# Designing a nanobody against ribosomal protein bS6

The target is small ribosomal subunit protein bS6 from Chloroflexota.

Target sequence: MVAQRVRDYEMVIILSPEATEDELTGILDRVDGWITERGGEIKERDIWGLKRFAYPIKKFMEGNYSLTTFKIDVGMAQDLDRYLKSSEDILRALVVKL

Starting nanobody (VHH), numbered sequentially along the chain: QVQLQESGGGSVQPGGSLTLSCAASGYSLSKYSMGWFRQAPGKENEGVAAIDRRSGSETYADSVKGRFTISRDNAKDTVYLRMNSLKPEDTAIYYCASLFFSSLRDYLLLYWGQGTQVTVSS

Modelled complex:
Amino acid sequence: MVAQRVRDYEMVIILSPEATEDELTGILDRVDGWITERGGEIKERDIWGLKRFAYPIKKFMEGNYSLTTFKIDVGMAQDLDRYLKSSEDILRALVVKL
Amino acid sequence: QVQLQESGGGSVQPGGSLTLSCAASGYSLSKYSMGWFRQAPGKENEGVAAIDRRSGSETYADSVKGRFTISRDNAKDTVYLRMNSLKPEDTAIYYCASLFFSSLRDYLLLYWGQGTQVTVSS
């Protein structure tokens, strides 16, 4: 898709502390695929690893953090937010327009 | 290991001023947005001010706009909260935190300090 309203975003994804490295990569690749299938472009993925929460998230006290920087149409960014919130294997996500 | 340490709290009279400092170690301060949060007795945590890691844009709670100023010195890995015209309602434990945020009500804390007490009483 040639987007008229493409913007830069970053996305923080928090995944289960119980997931293996392969499971973490698979989930992040699935999300990246969701973005690229809709005309977006992945710029960078930065894995931060396991970090404790200030308060429980879905009964976990810690989780695996990653940051992805990407471009996508602004309308698709809203769809991404809904996709992330509906994903059972993602504890929490936050999408921030740059 | 990332550590955040607040300092500069204390007791002041209404109308007074304090400057809080937050020293970061174990990472570059410029990698994350930073913010100040507070918890008053019997109340939930409230976002006070935040500064965006890329743009340097400052965000303030309505209750502190015009009185508080957030700033950072990336070379010293330190974040400040300059508090002027303090009111009794500003009494709280103040925490600094590194975070990702879209607003003071929609954010993810990554690291936070132990807090420093600010007491404003006549």
């Amino acid at each position: 898709m040639v987007a008229q309203r493409v913007r830069d975003y970053e996305m923080v994804i928090i995944l289960s502390p119980e997931a293996t490295e392969d499971e973490l990569t698979g989930i992040l690749d699935r999300v990246d695929g969701w973005i690229t299938e809709r005309g977006g472009e992945i710029k960078e993925r930065d894995i931060w690893g396991l970090k404790r929460f200030a308060y429980p998230i879905k009964k976990f006290m810690e989780g695996n953090y990653s940051l992805t920087t990407f471009k996508i149409d602004v309308g698709m960014a809203q769809d991404l937010d809904r996709y992330l919130k509906s994903s059972e294997d993602i504890l929490r996500a936050l999408v921030v327009k740059l | 290991q990332v550590q955040l340490q607040e300092s500069g709290g204390g007791s002041v009279q209404p109308g007074g001023s304090l400057t809080l400092s937050c020293a970061a170690s174990g990472y570059s301060l410029s990698k994350y947005s930073m913010g100040w949060f507070r918890q008053a007795p019997g109340k939930e945590n409230e976002g006070v001010a935040a500064i965006d890691r890329r743009s340097g844009s400052e965000t303030y709670a309505d209750s502190v706009k015009g009185r508080f100023t957030i700033s950072r010195d990336n070379a010293k890995d330190t974040v400040y909260l300059r508090m002027n015209s303090l009111k009794p309602e500003d009494t709280a434990i103040y925490y600094c935190a590194s975070l990702f945020f879209s607003s003071l009500r929609d954010y993810l804390l990554l690291y936070w300090g132990q807090g420093t007490q600010v007491t404003v009483s006549s």

All structures and outcomes here are computed rather than measured, with each swap judged by how a prediction rates the resulting interface.

## The CDR loops and the target's strands

Problem 1. What does Y32→V + R53→N, in the binder's CDR1 and CDR2, do to the starting design?

Solution. Predicted binding is essentially unchanged, and the start remains the best design so far. Binder Y32 rests against target W48, and R53 forms a salt bridge with target E10. Neither shorter replacement keeps a lasting contact. Both interactions seem dispensable, perhaps because binder R54 also pairs with E10 and CDR3 also covers W48.

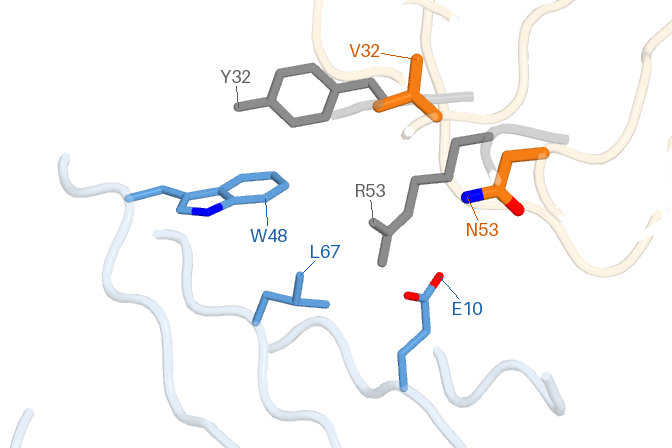
Y32→V + R53→N near target E10, W48 and L67, with old side chains gray, new ones orange and target residues blue. Only one of the repeated predictions is pictured each time, with dashes for its possible hydrogen bonds; only those that persist from model to model count as bonds in the text.

Problem 2. How does L108→Q + L109→V, in CDR3, fare?

Solution. It underperforms badly in silico and is dropped. Binder L108 sits against target V12, I14, R92 and L94, while L109 only grazes A54 and Y65. The variant cannot be placed reliably, so its contacts are unknown. A polar amide on a mostly hydrophobic patch is a likely cost, though the valine may contribute.

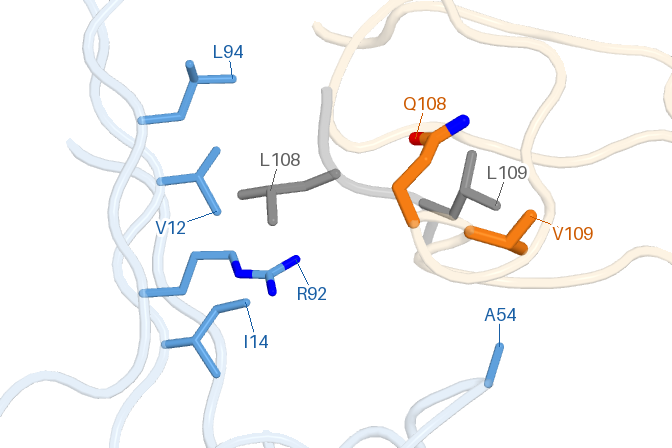
L108→Q + L109→V beside target V12, I14, A54, R92 and L94.

Problem 3. What follows from R54→S + L110→D, in CDR2 and CDR3?

Solution. Predicted binding is reduced, so neither swap is kept. Binder R54 pairs with target E10 and lies along L98, and L110 nestles against target W48 and Y65. No dependable complex emerges, but serine cannot supply a salt bridge, and aspartate would bring a charge to two aromatic rings. Either could explain the loss.

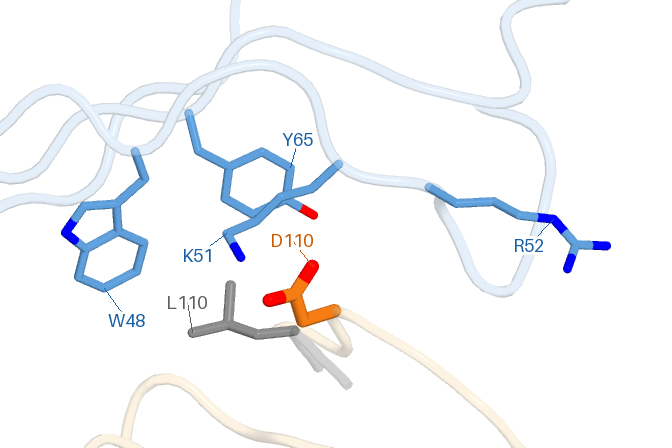
L110→D with target W48, K51, R52 and Y65.

Problem 4. What is the effect of F100→Y + L110→W, both in CDR3?

Solution. The variant underperforms the start in silico and is set aside. Binder F100 fits against target E10, V12, W48 and L67, sharing W48 with binder L110. The swaps add a hydroxyl at one position and a bulky indole at the other. Crowding is plausible, although the modelled placement is too uncertain to show it.

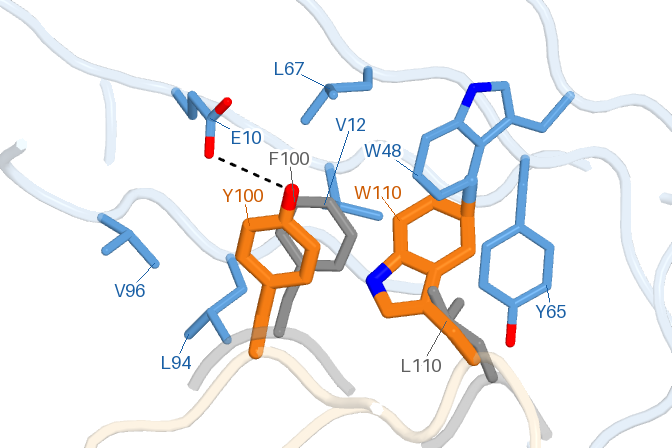
F100→Y + L110→W among target E10, V12, W48, Y65 and L67.

## CDR3 around target K51 and R92

Problem 5. How does L109→H + Y111→W, late in CDR3, compare with the start?

Solution. Predicted binding is reduced, and the start stands. Binder Y111 hydrogen-bonds to target K51, while L109 brushes A54 and Y65. Tryptophan is larger than tyrosine and lacks its hydroxyl, and histidine is more polar than leucine. Without a trustworthy structure for the variant, the cause stays open.

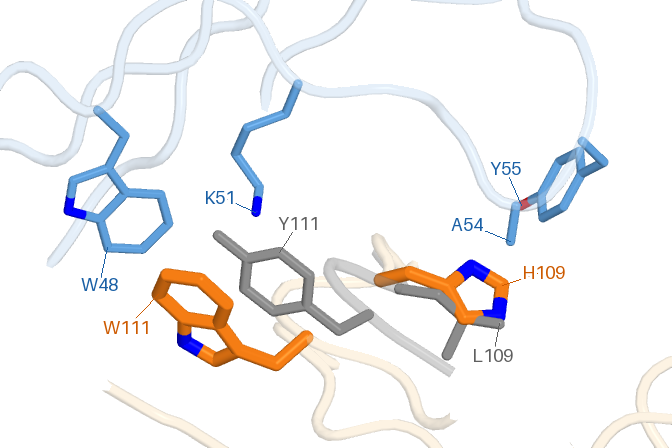
L109→H + Y111→W near target W48, K51, A54 and Y55.

Problem 6. What happens with Y32→I + Y111→N, in CDR1 and CDR3?

Solution. Predicted binding holds about level, and the swaps are not adopted. Binder position 32 loses its contact with target W48, and position 111 its hydrogen bond to K51. Neither looks essential here, which suggests that the previous variant suffers from the histidine or the tryptophan's bulk more than from a missing hydrogen bond.

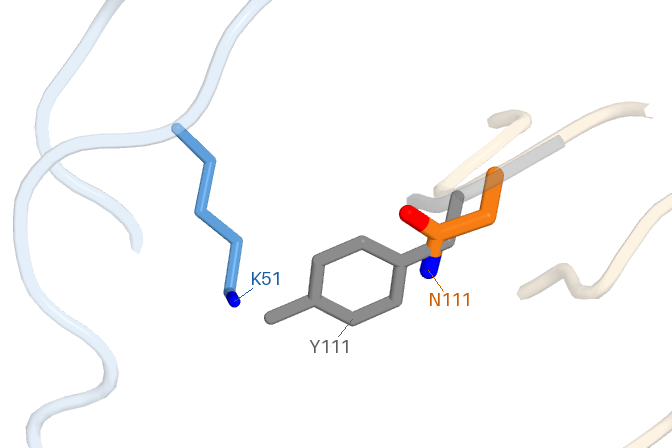
Y111→N beside target K51.

Problem 7. What does S102→G + Y107→I do within CDR3?

Solution. Predicted binding is sharply reduced, and the pair is discarded. Binder S102 only skims target L94, while Y107 makes a backbone hydrogen bond to R92. Such a bond depends on loop shape, which a flexible glycine or a β-branched isoleucine could alter. This is conjecture, as the variant has no reliable placement.

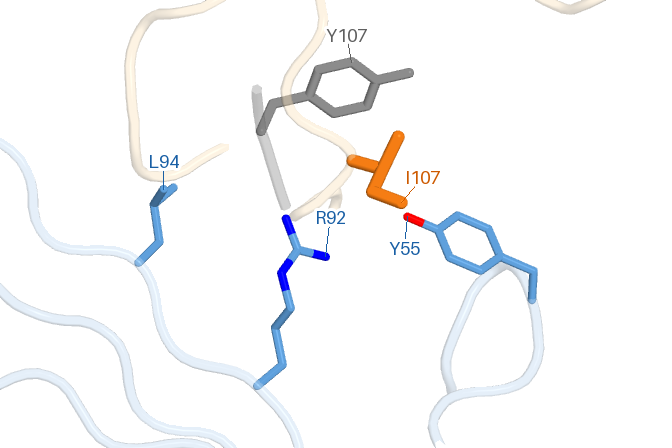
Y107→I, overlaid on the earlier design's pose, with target Y55, R92 and L94.

Problem 8. How does the CDR3 pair D106→T + L110→M perform?

Solution. It underperforms by a wide margin in silico, leaving the start in place. Neutral threonine cannot reproduce the salt bridge from binder D106 to target R92. Methionine stays hydrophobic but offers target W48 and Y65 a more flexible partner than leucine. The lost charge is a natural suspect, though the new complex is uncertain and neither swap is tested alone.

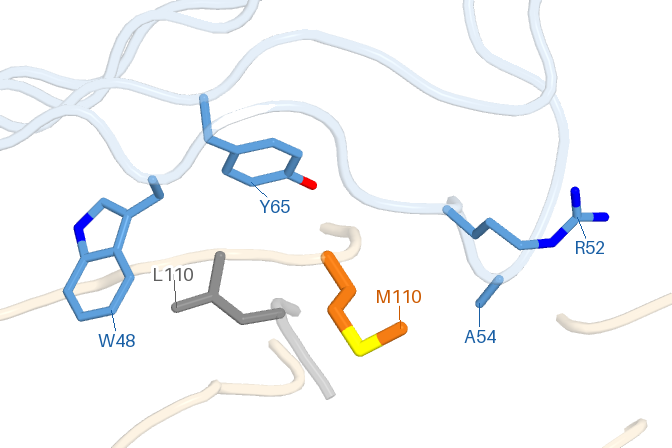
L110→M near target W48, R52, A54 and Y65.

## Target E10 and the hydrophobic patch

Problem 9. What comes of R53→Y + L108→I, in CDR2 and CDR3?

Solution. Predicted binding is improved, and this becomes the best design so far. Binder Y53 gives up the salt bridge to target E10 for a glancing contact. I108 retains leucine's partners, target V12, I14, R92 and L94, and adds Y65. Branching nearer the backbone may fit this hydrophobic patch better, but the tyrosine could share the credit.

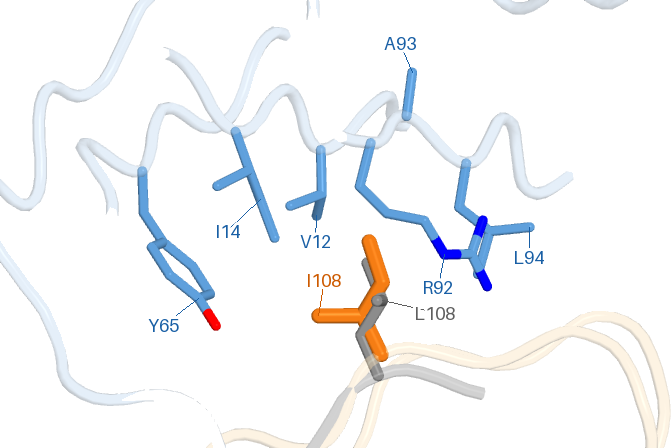
L108→I among target V12, I14, Y65, R92 and L94.

Problem 10. On that design, what does D52→Y + L110→I, in CDR2 and CDR3, do?

Solution. The variant outperforms its parent in silico, and both swaps are carried forward. Binder D52 has no stable contact, whereas Y52 lightly meets target E10 and L98. I110 keeps target W48 and trades Y65 for K51. Removing a negative charge near E10 may help, as may fitting isoleucine against the indole and the lysine's hydrocarbon stem. The two effects cannot be separated.

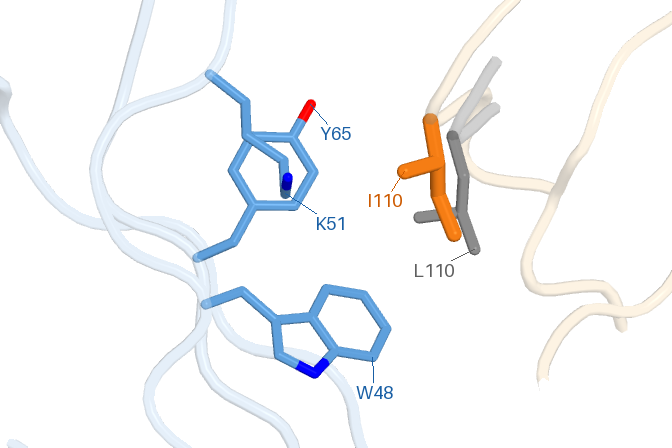
L110→I with target W48, K51 and Y65.

Problem 11. What is the result of F100→T + I108→T in CDR3?

Solution. Predicted binding is greatly reduced, and neither threonine stays. In the best design so far, binder F100 spans target E10, M11, V12, L67, L94 and V96, and I108 covers the adjoining patch. The variant finds no convincing position. Threonine is β-branched like isoleucine but smaller and polar, so the loss probably reflects too little nonpolar surface to cover these strands.

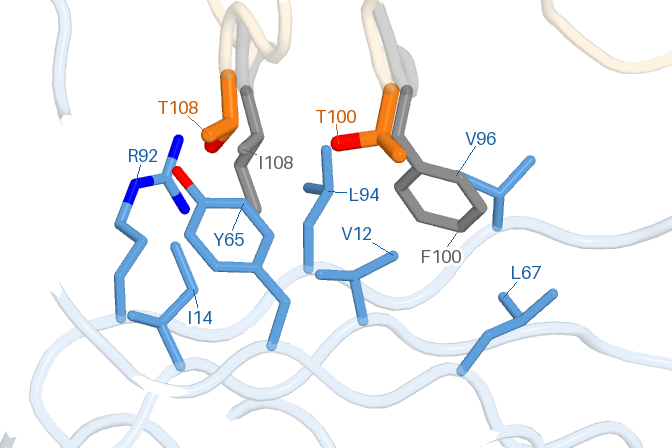
F100→T + I108→T, overlaid on the earlier design's pose, with target V12, I14, L67, L94 and V96.

Problem 12. How does Y32→H + I110→N, in CDR1 and CDR3, compare?

Solution. It heavily underperforms the best design so far in silico and is rejected. Binder H32 loses a faint contact with target W48, and N110 replaces packing against W48 and K51 with a hydrogen bond to K51. Elsewhere, binder R54 loses its salt bridge to E10, and F100 leaves target M11 and L94 while gaining W48. The new hydrogen bond apparently cannot offset the lost packing and the wider rearrangement.

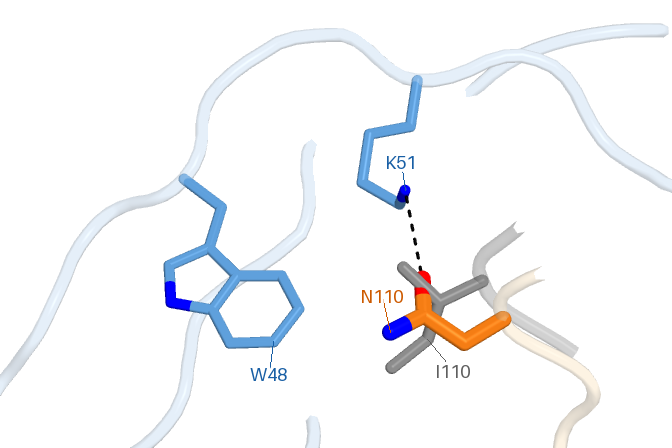
I110→N beside target W48 and K51.

## The periphery and the CDR3 loop

Problem 13. What does L29→I + S103→N, in CDR1 and CDR3, change?

Solution. Predicted binding is improved, making this the best design so far. Neither binder position has a persistent contact with the target before or after, so contacts do not explain the gain. An indirect effect on loop shape is possible.

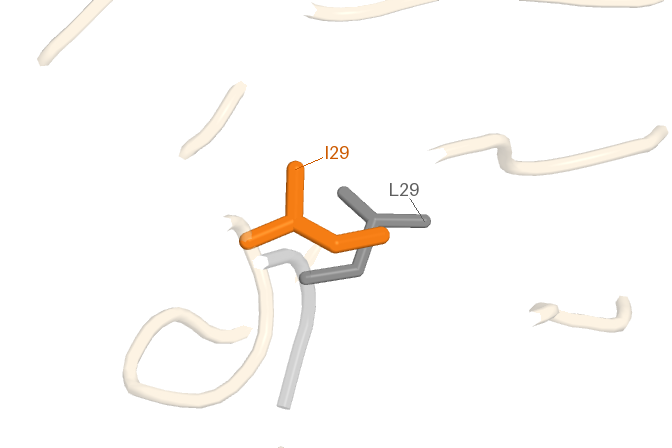
L29→I, with no target residue near enough to be drawn.

Problem 14. What happens when CDR3 receives F101→W + Y111→N?

Solution. Predicted binding is strongly reduced, and the swaps are left behind. Binder W101, like F101, only grazes target L94 and V96. N111 loses the hydrogen bond to target K51, and binder I110 also parts from that lysine. Y111→N is tolerated in variant 6, so either the tryptophan is costly or Y111 matters more in this design, perhaps by holding K51 against I110.

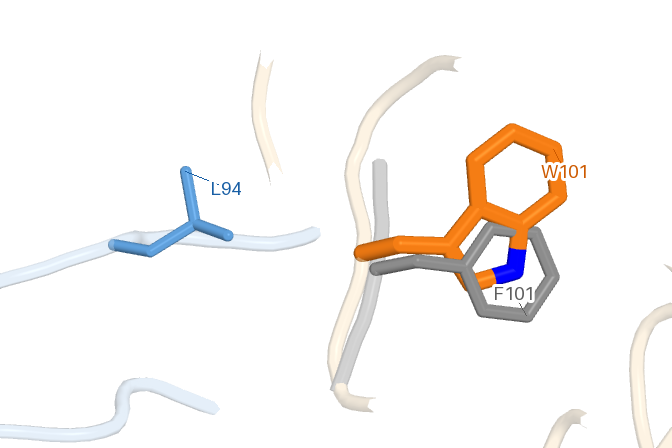
F101→W next to target L94.

Problem 15. How does F101→L + I108→S, also in CDR3, fare?

Solution. In silico it underperforms severely and is not retained. Binder F101 has only light contacts, but I108 lies against target V12, I14, Y65, R92 and L94. Although the new arrangement is uncertain, a small polar serine would probably leave that patch poorly covered. This agrees with the glutamine and threonine variants at 108, each of which also carries a second swap.

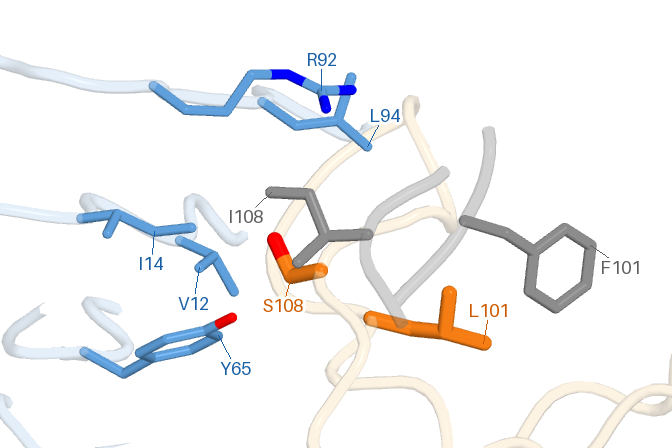
F101→L + I108→S, overlaid on the earlier design's pose, with target V12, I14, Y65, R92 and L94.

Problem 16. What is the effect of D106→W + L109→F in CDR3?

Solution. Predicted binding is much reduced, so the best design so far stands. Tryptophan removes the charge that pairs binder D106 with target R92, and phenylalanine puts a ring where L109 just reaches target A54 and Y65. Lost attraction and added bulk are both plausible causes, with no reliable complex to distinguish them.

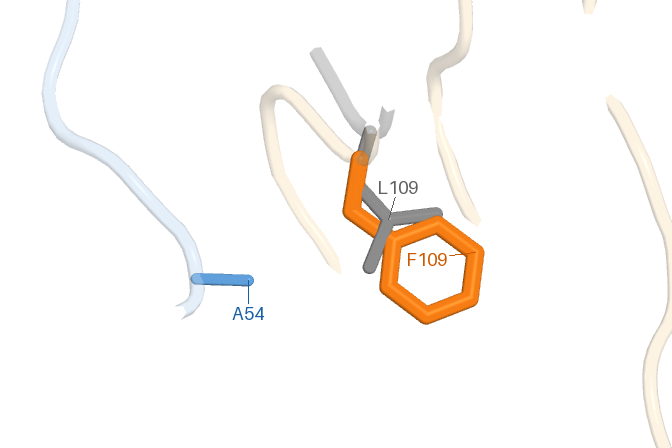
L109→F beside target A54.

Problem 17. What does D106→G + L109→Y do at the same positions?

Solution. This variant also underperforms greatly in silico and is dropped. Its placement is unresolved, but glycine cannot form the salt bridge to target R92 and may loosen the loop, while tyrosine adds bulk near target A54. Large losses with threonine, tryptophan and glycine at binder position 106 point to the missing carboxylate, though no variant isolates it.

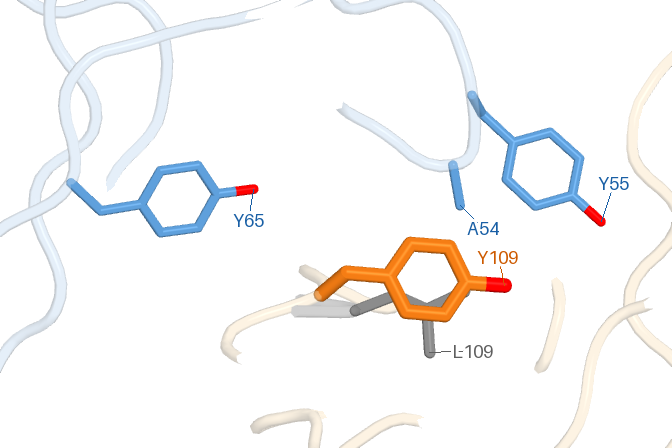
L109→Y near target A54, Y55 and Y65.

## The whole interface

The best design overall is variant 13, which far outperforms the start in silico and has a confidently predicted interface. It carries L29→I + D52→Y + R53→Y + S103→N + L108→I + L110→I.

Final sequence: QVQLQESGGGSVQPGGSLTLSCAASGYSISKYSMGWFRQAPGKENEGVAAIYYRSGSETYADSVKGRFTISRDNAKDTVYLRMNSLKPEDTAIYYCASLFFSNLRDYILIYWGQGTQVTVSS

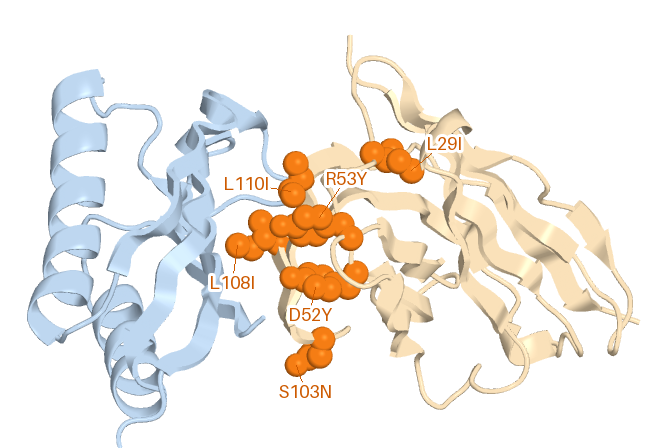
The final complex, with the target pale blue, the binder pale orange and side chains that differ from the start as orange spheres.

## What this target wants from a binder

The predictions favor hydrophobic CDR3 side chains laid across the target's strands. Binder F100 supplies an aromatic ring over target V12, L67, L94 and V96. I108 fits the patch around V12, I14 and Y65, and I110 meets W48 and K51. Isoleucine appears in improved variants at both 108 and 110, each time alongside a CDR2 tyrosine. Framework W112 extends the interface to target loop residues F53 and A54, but is never varied.

Around this core, the predictions favor complementary charges, with binder D106 facing target R92 and binder R54 facing target E10. In the final model, binder Y53 also rests against E10 and hydrogen-bonds to it, Y107 makes its backbone hydrogen bond to R92, and Y111 bonds to K51.

They disfavor polar or charged residues at binder positions 108 and 110, loss of the acid at 106, and replacement of F100 by threonine or tyrosine. Variants with rings at 109 or a new tryptophan in CDR3 also underperform in silico. Because every variant pairs two swaps, these preferences are inferences, firmest where several different replacements agree.